Substitutions in a minibinder against a bacterial DUF2971 protein

A tyrosine projected from one helix of the target, a bacterial DUF2971 domain-containing protein, near a hydrophobic strand that paired with a 70-residue minibinder. All structures and binding outcomes here were computed, and none was measured in an experiment.

Target sequence: MAYDYKKWKERMSERQDLSSSLVHLTRAAEIDGKSLSAVDVLLKILREKKLLGSTTAKGFIRGKRSAVCFQDAPLYSIAQNLKFEKELSREQHARHRYSGCGLVFSKYYLFQNGCRPVIYDKVETGKSYIDESELYRLVCFDMSDTKNIIDWSHEREWRMVGDFEFKIGWSAVVLETKEDYREFIKKVVLPENGGILDAICGVIVLDALVM

Starting binder sequence: SENIKFLFELVAEEANKIVKILKRQGKSRITSLYVHFKDDGKNYFLVVKVYYNAEKDEYKIEIGNEDDDD

Predicted structure:
């Protein structure tokens, strides 16, 4: 059963668990020996107009090709998950490492640029039918051992092979907190970031989305 | 402009989902989206408020300016 773009958009809008957009979240990083906040990383991406594909030495991206990862989730879901992760980290006295700062794109735009949903299967099973050039889409799902279940399907991930040079005017900025927003505004007005605020679609702050 | 159209579509889609979630939860509630965009050199700061009244099963979506937004 297929539907046209208008009907598809209506369906995405009517379902609380679906989205017509994809989100790329950043996190703090160390680049060239310097610590960068999630906002610093976001501004670097916006200056470069480019998302770099990752391969990770730990093997979360399978195959020989790098990929850019996106989440297929509504913004309220991202906000709720971030709040949950912060509460869990506090209760376990663990350092919270997730950030709600990132970019939002039309799912259609990303699809037209080669972005695809990941394929969930047992690793060896998936490798038996997925060509090497598409292995970057394989994510493990394995319930063979009920004491060691592997299930990443809650990430609702999409991947785009290689790097992504994006049209900055088709990106929206999402920021987790008012503090992130203040940091973003303070930095985006600096000369090295000239033109960014004029060029992006706009900024959405998530911490008011308390569900 | 075309950039702003995507932003407003995104915000409208989110507001609609919030209404459906609040109805499913059955709880009277107010929630907000804070939105900042620049158009023709001018900054705009919007608060999109979604209200749900569970006793009446009624909702309202308001777009207001944040007067105290510094």

That tyrosine was Y181, and the strand was V203 to V205. The binder's first strand ran alongside it, while its helix stretched from target C201 past L75 and Y76 to Q16. Each mutant was compared with the parent, the best design up to that point.

The first mutant was L7I+E14R, both in the binder's helix. L7 had rested on target C201, G202 and I204, while E14 lay against L75 and hydrogen-bonded to the backbone of L75 and Y76. Computed binding went down sharply. I7 kept the leucine's contacts, but R14 turned toward target V205, L206 and L209. Arginine cannot accept hydrogen bonds as a carboxylate does, so it was the likelier cause, although the isoleucine could have contributed.

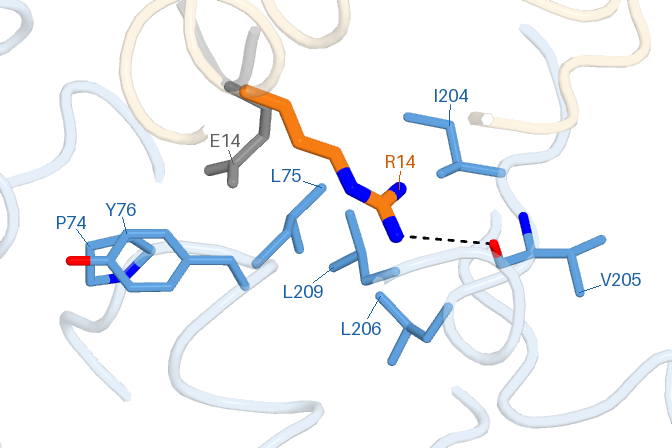
Binder E14R near target L75, Y76, V205 and L209, with the old side chain gray, the new one orange and target residues blue. In every panel, a dashed line is a polar contact in that particular model; the text goes by what most predictions agree on, which may be fewer bonds.

L7M+E9S+E14D varied the same two positions along with binder E9, which had formed a salt bridge with target K9. It came out behind in the prediction. M7 touched the same residues as leucine, S9 made a hydrogen bond to K9, and D14 kept the backbone bonds to L75 and Y76. Binder N3 lost its bond to target A199. Losing the charge pair or pulling the helix toward a shorter acid might have been costly, but the effects could not be separated.

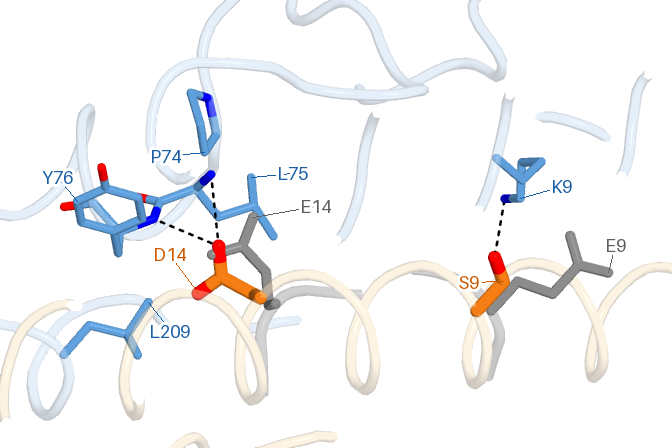
Binder E14D and E9S with target K9, L75 and Y76.

H36M+F37A altered the binder's first strand. H36 had hydrogen-bonded to target Y181 and packed against it and L197, whereas F37 only grazed C201 and G202. The predicted effect was strongly negative. M36 preserved the backbone pairing with V203 but lost Y181, and A37 made no lasting contact. The missing polar ring was a plausible cause, though removing a phenylalanine could also have loosened the binder's own fold.

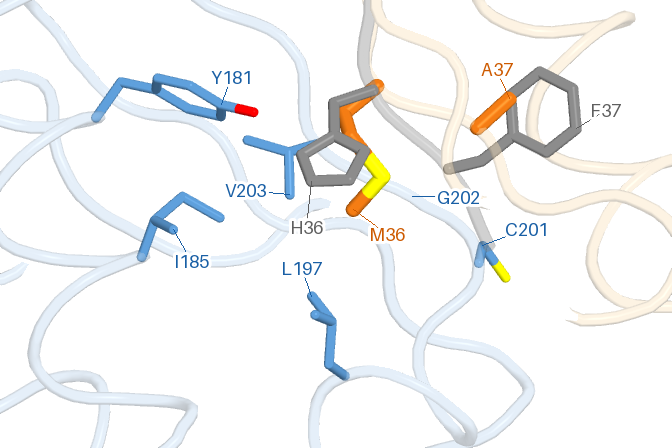
Binder H36M and F37A with target Y181, L197 and V203.

R29G removed a side chain at the start of that strand, where it had lain against target V210 and M211. Computed binding stayed about level. Glycine had no stable contact with the target, suggesting that the arginine's packing was worth little.

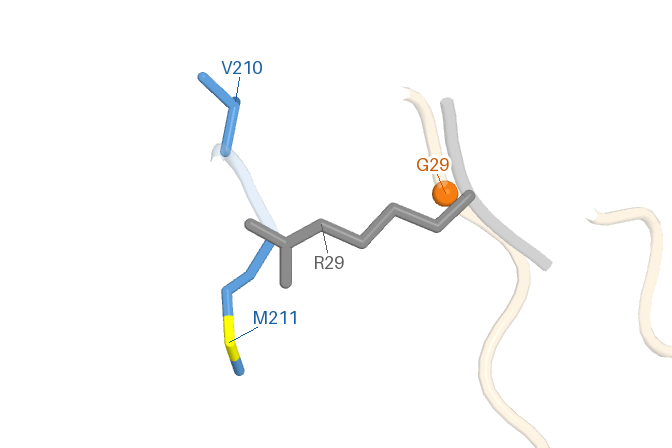
Binder R29G beside target V210 and M211.

R29W put a large aromatic ring in place of the same arginine. Again the prediction hardly moved. Tryptophan touched only target M211, and this peripheral position appeared indifferent to both size and charge. The parent kept R29.

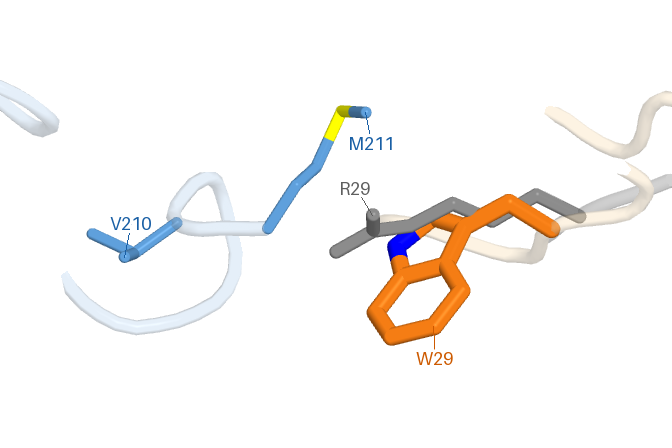
Binder R29W with target V210 and M211.

In E13D+E14F, two neighboring helix glutamates changed. Binder E13 had touched target S13 and hydrogen-bonded to S20, and binder E14 had bonded to the L75 and Y76 backbone. The predicted effect was neutral, and the parent was retained. D13 only brushed target M12 and S13, while F14 lay against L75, Y76 and L209. Broad aromatic packing may have made up for the lost hydrogen bonds.

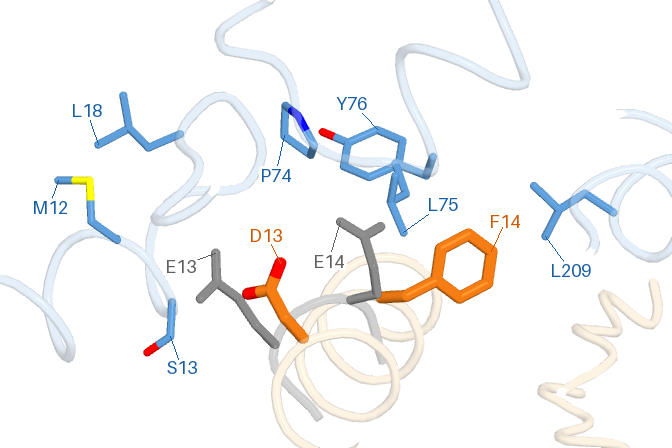
Binder E14F and E13D with target M12, S13, L75, Y76 and L209.

N3K+E66W changed both ends of the binder. N3, early in the helix, had bonded to the backbone of target A199 and touched C201, while E66, in the terminal loop, had no persistent contact. This mutant came out ahead in the prediction and became the parent. K3 bonded to the backbone of target D198 and I200, and W66 packed on Y181. Lysine suits exposed carbonyl oxygens and tryptophan suits an aromatic partner, so either could have supplied the gain.

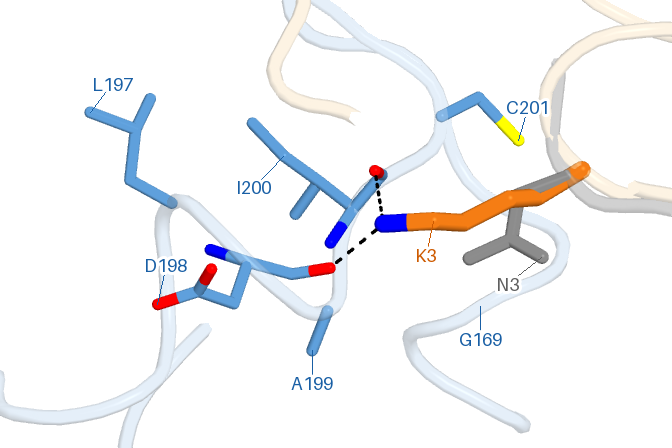
Binder N3K with target D198, A199, I200 and C201.

F6Q made a helix position polar where phenylalanine had contacted target F105, S106 and C201. Computed binding was essentially unchanged, so F6 stayed. Q6 packed on target W170 and C201, and binder E9 lost its salt bridge to K9. The exchange of contacts seemed to be roughly even.

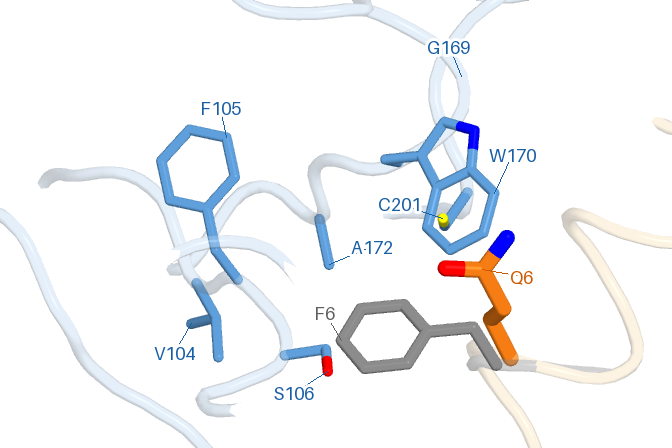
Binder F6Q with target F105, S106, W170 and C201.

V11D introduced an acid at a helix position that had only skimmed target I204. The substitution was expected to reduce affinity. D11 also only skimmed I204, so the contacts offered little explanation. A charge beside a hydrophobic surface is costly to desolvate, and aspartate is a poor helix former, either of which could have mattered.

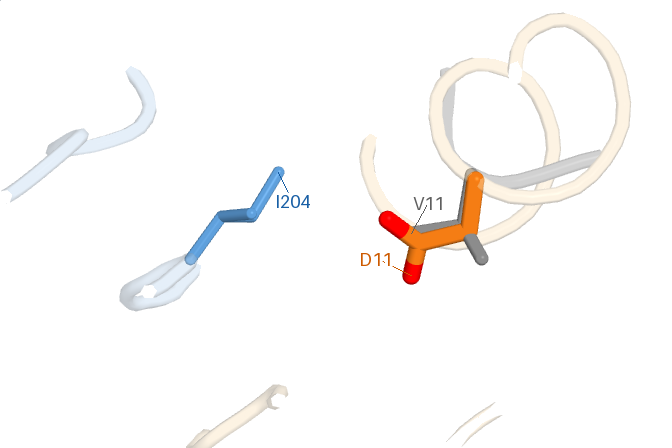
Binder V11D near target I204.

Next came L7F+I21Q+D68P. In the helix, L7 had touched target C201, G202 and I204, and I21 had touched Q16 and Y76, while D68 in the terminal loop had no regular partner. Computed binding went up, and all three substitutions were carried forward. F7 extended the leucine's footprint to target A172 and V203, Q21 lay against Y76 and M211, and P68 packed on Y181. Fuller coverage of hydrophobic surface probably helped, but no single substitution could be credited.

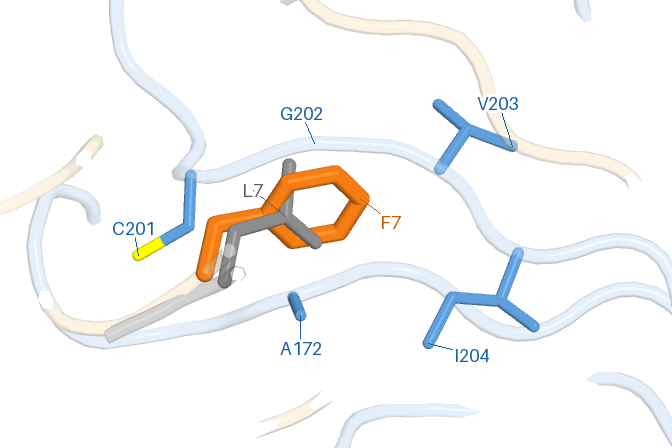
Binder L7F with target A172, C201, G202, V203 and I204.

F6Q was then made in this new parent, where F6 still contacted target F105, S106 and C201. This time the predicted effect was positive, and the mutant became the parent. Q6 packed on target W170. Farther away, binder Q21 gained a hydrogen bond to target Q16, and binder T31 bonded to the backbone of A208 and V210. With a phenylalanine now at position 7, a slimmer neighbor may have let the binder settle better, which would explain why the same substitution had been neutral before.

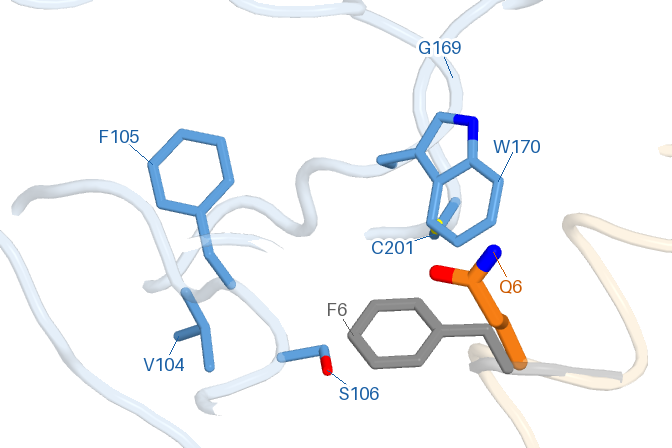
Binder F6Q with target F105, S106, W170 and C201.

K3L+L22N changed opposite ends of the helix. K3 had bonded to the backbone of target D198 and I200, and L22 had packed on M211. The mutant fell far behind in the prediction. L3, which has no side-chain donor, moved to target G169 and W170, and N22 only grazed Y76. Binder I18 and Q21 lost M211 as well. Both ends of the helix seemed to have lost their hold, although the share of each was unknown.

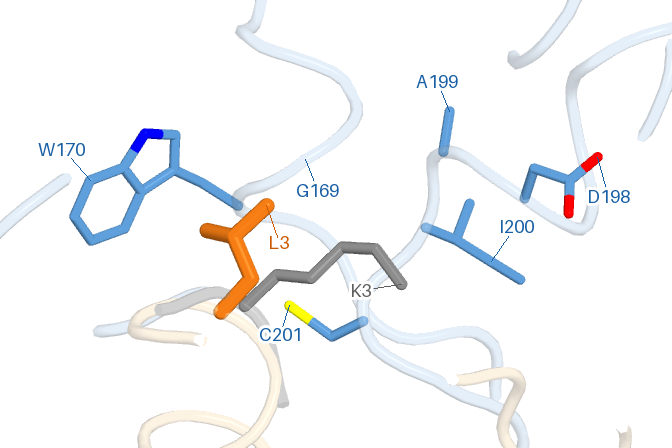
Binder K3L with target G169, W170, D198 and I200.

F7L+E13M+D70N restored the original leucine and removed two acids. F7 had covered target A172 and C201 through I204, E13 now had a salt bridge to K9 and hydrogen bonds to S20, and the terminal D70 barely reached R182. Computed binding went down. L7 gave up A172 and V203, M13 merely packed on target S13, and N70 remained marginal. The result was consistent with a preference for the ring at 7, the acid at 13, or both.

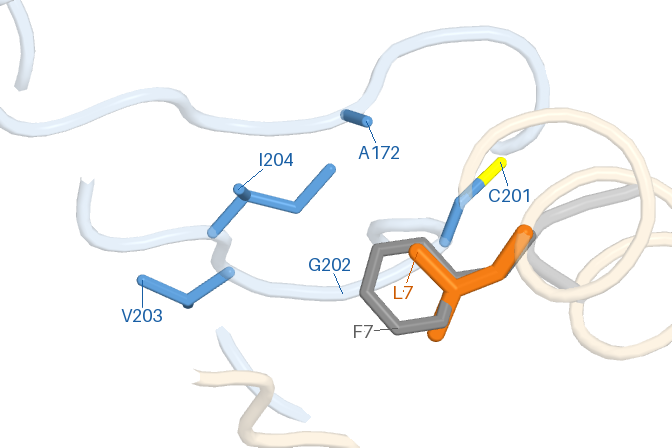
Binder F7L with target A172, C201, G202, V203 and I204.

S32R+H36L+F45S involved two binder strands. S32 had paired through its backbone with target L209, H36 had bonded to Y181 and packed on it and L197, and F45, on the second strand, had lightly touched Y181. Together the substitutions were expected to reduce affinity greatly. R32 lost the backbone pairing, and S45 remained marginal. L36 still touched Y181 and paired with V203, but lost the side-chain hydrogen bond and L197. As with methionine, a nonpolar residue at 36 accompanied a large loss, but here too a phenylalanine that may have supported the fold was removed.

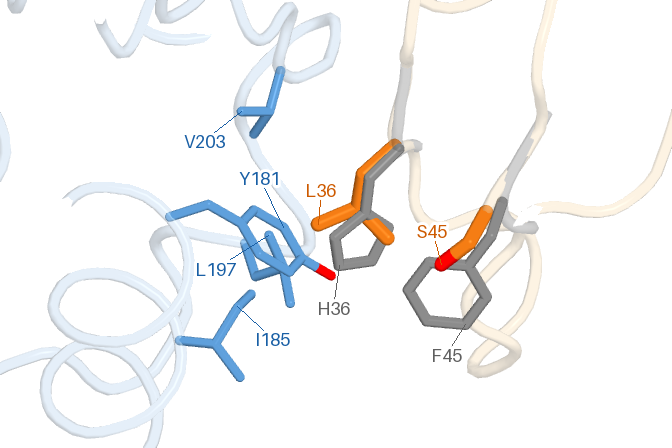
Binder H36L and F45S with target Y181, L197 and V203.

P68E replaced the loop proline that had packed on target Y181. The predicted effect was negative. E68 found no steady partner, and binder T31 and S32 lost hydrogen bonds to target A208 and L209. Proline probably contributed both a nonpolar surface for the tyrosine and stiffness to the binder's tail.

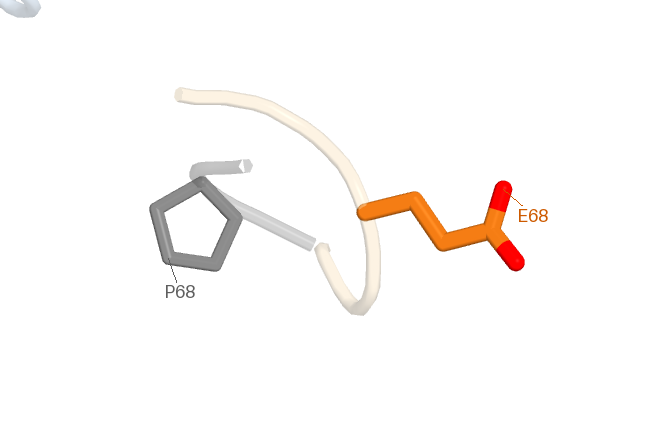
Binder P68E, with the old binder laid onto the new pose and no target residue near enough to draw.

E14L exchanged the helix glutamate, which in this parent touched target L75 and bonded to its backbone, for a nonpolar residue. It came out behind in the prediction. L14 packed on L75 and Y76 without the hydrogen bond, and binder K17 and K20 lost their packing on target Q16. Unlike the earlier phenylalanine, leucine did not reach L209, so it may have covered too little surface to compensate, though the two were tested in different backgrounds.

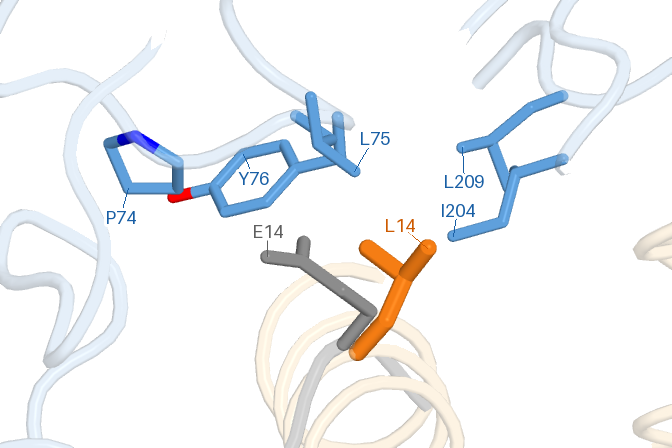
Binder E14L with target L75, Y76 and L209.

The best design overall carried N3K+F6Q+L7F+I21Q+E66W+D68P. It came out far ahead of the starting binder in the prediction, and its interface was modelled with confidence.

Final binder sequence: SEKIKQFFELVAEEANKIVKQLKRQGKSRITSLYVHFKDDGKNYFLVVKVYYNAEKDEYKIEIGNWDPDD

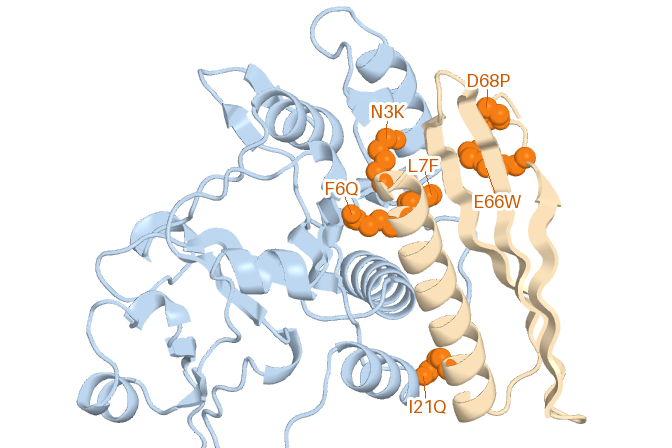
The whole final complex, with the target pale blue, the binder pale orange and the side chains that differ from the start as orange spheres.

The predictions favored a binder whose strand paired with target V203, V205 and L209 through positions 36, 34 and 32, and which surrounded target Y181 with a hydrogen-bonding histidine at 36 and nonpolar rings at 66 and 68. Along the binder's helix, they favored lysine at 3 for the target's D198 and I200 backbone, phenylalanine at 7 over the hydrophobic strand, and glutamine at 6 once that phenylalanine was present. The best design also had glutamate at 13 for target K9 and S20, glutamate at 14 for the L75 backbone, glutamine at 21 for Q16 and Y76, and leucine at 22 for M211. Binder position 29 was tolerant.

Single substitutions argued against aspartate at binder position 11, glutamate at 68 and leucine at 14. With less certainty, because other substitutions came with them, the predictions also disfavored arginine at 14 or 32, nonpolar residues at 3 or 36, asparagine at 22, and small residues in place of the phenylalanines at 37 and 45.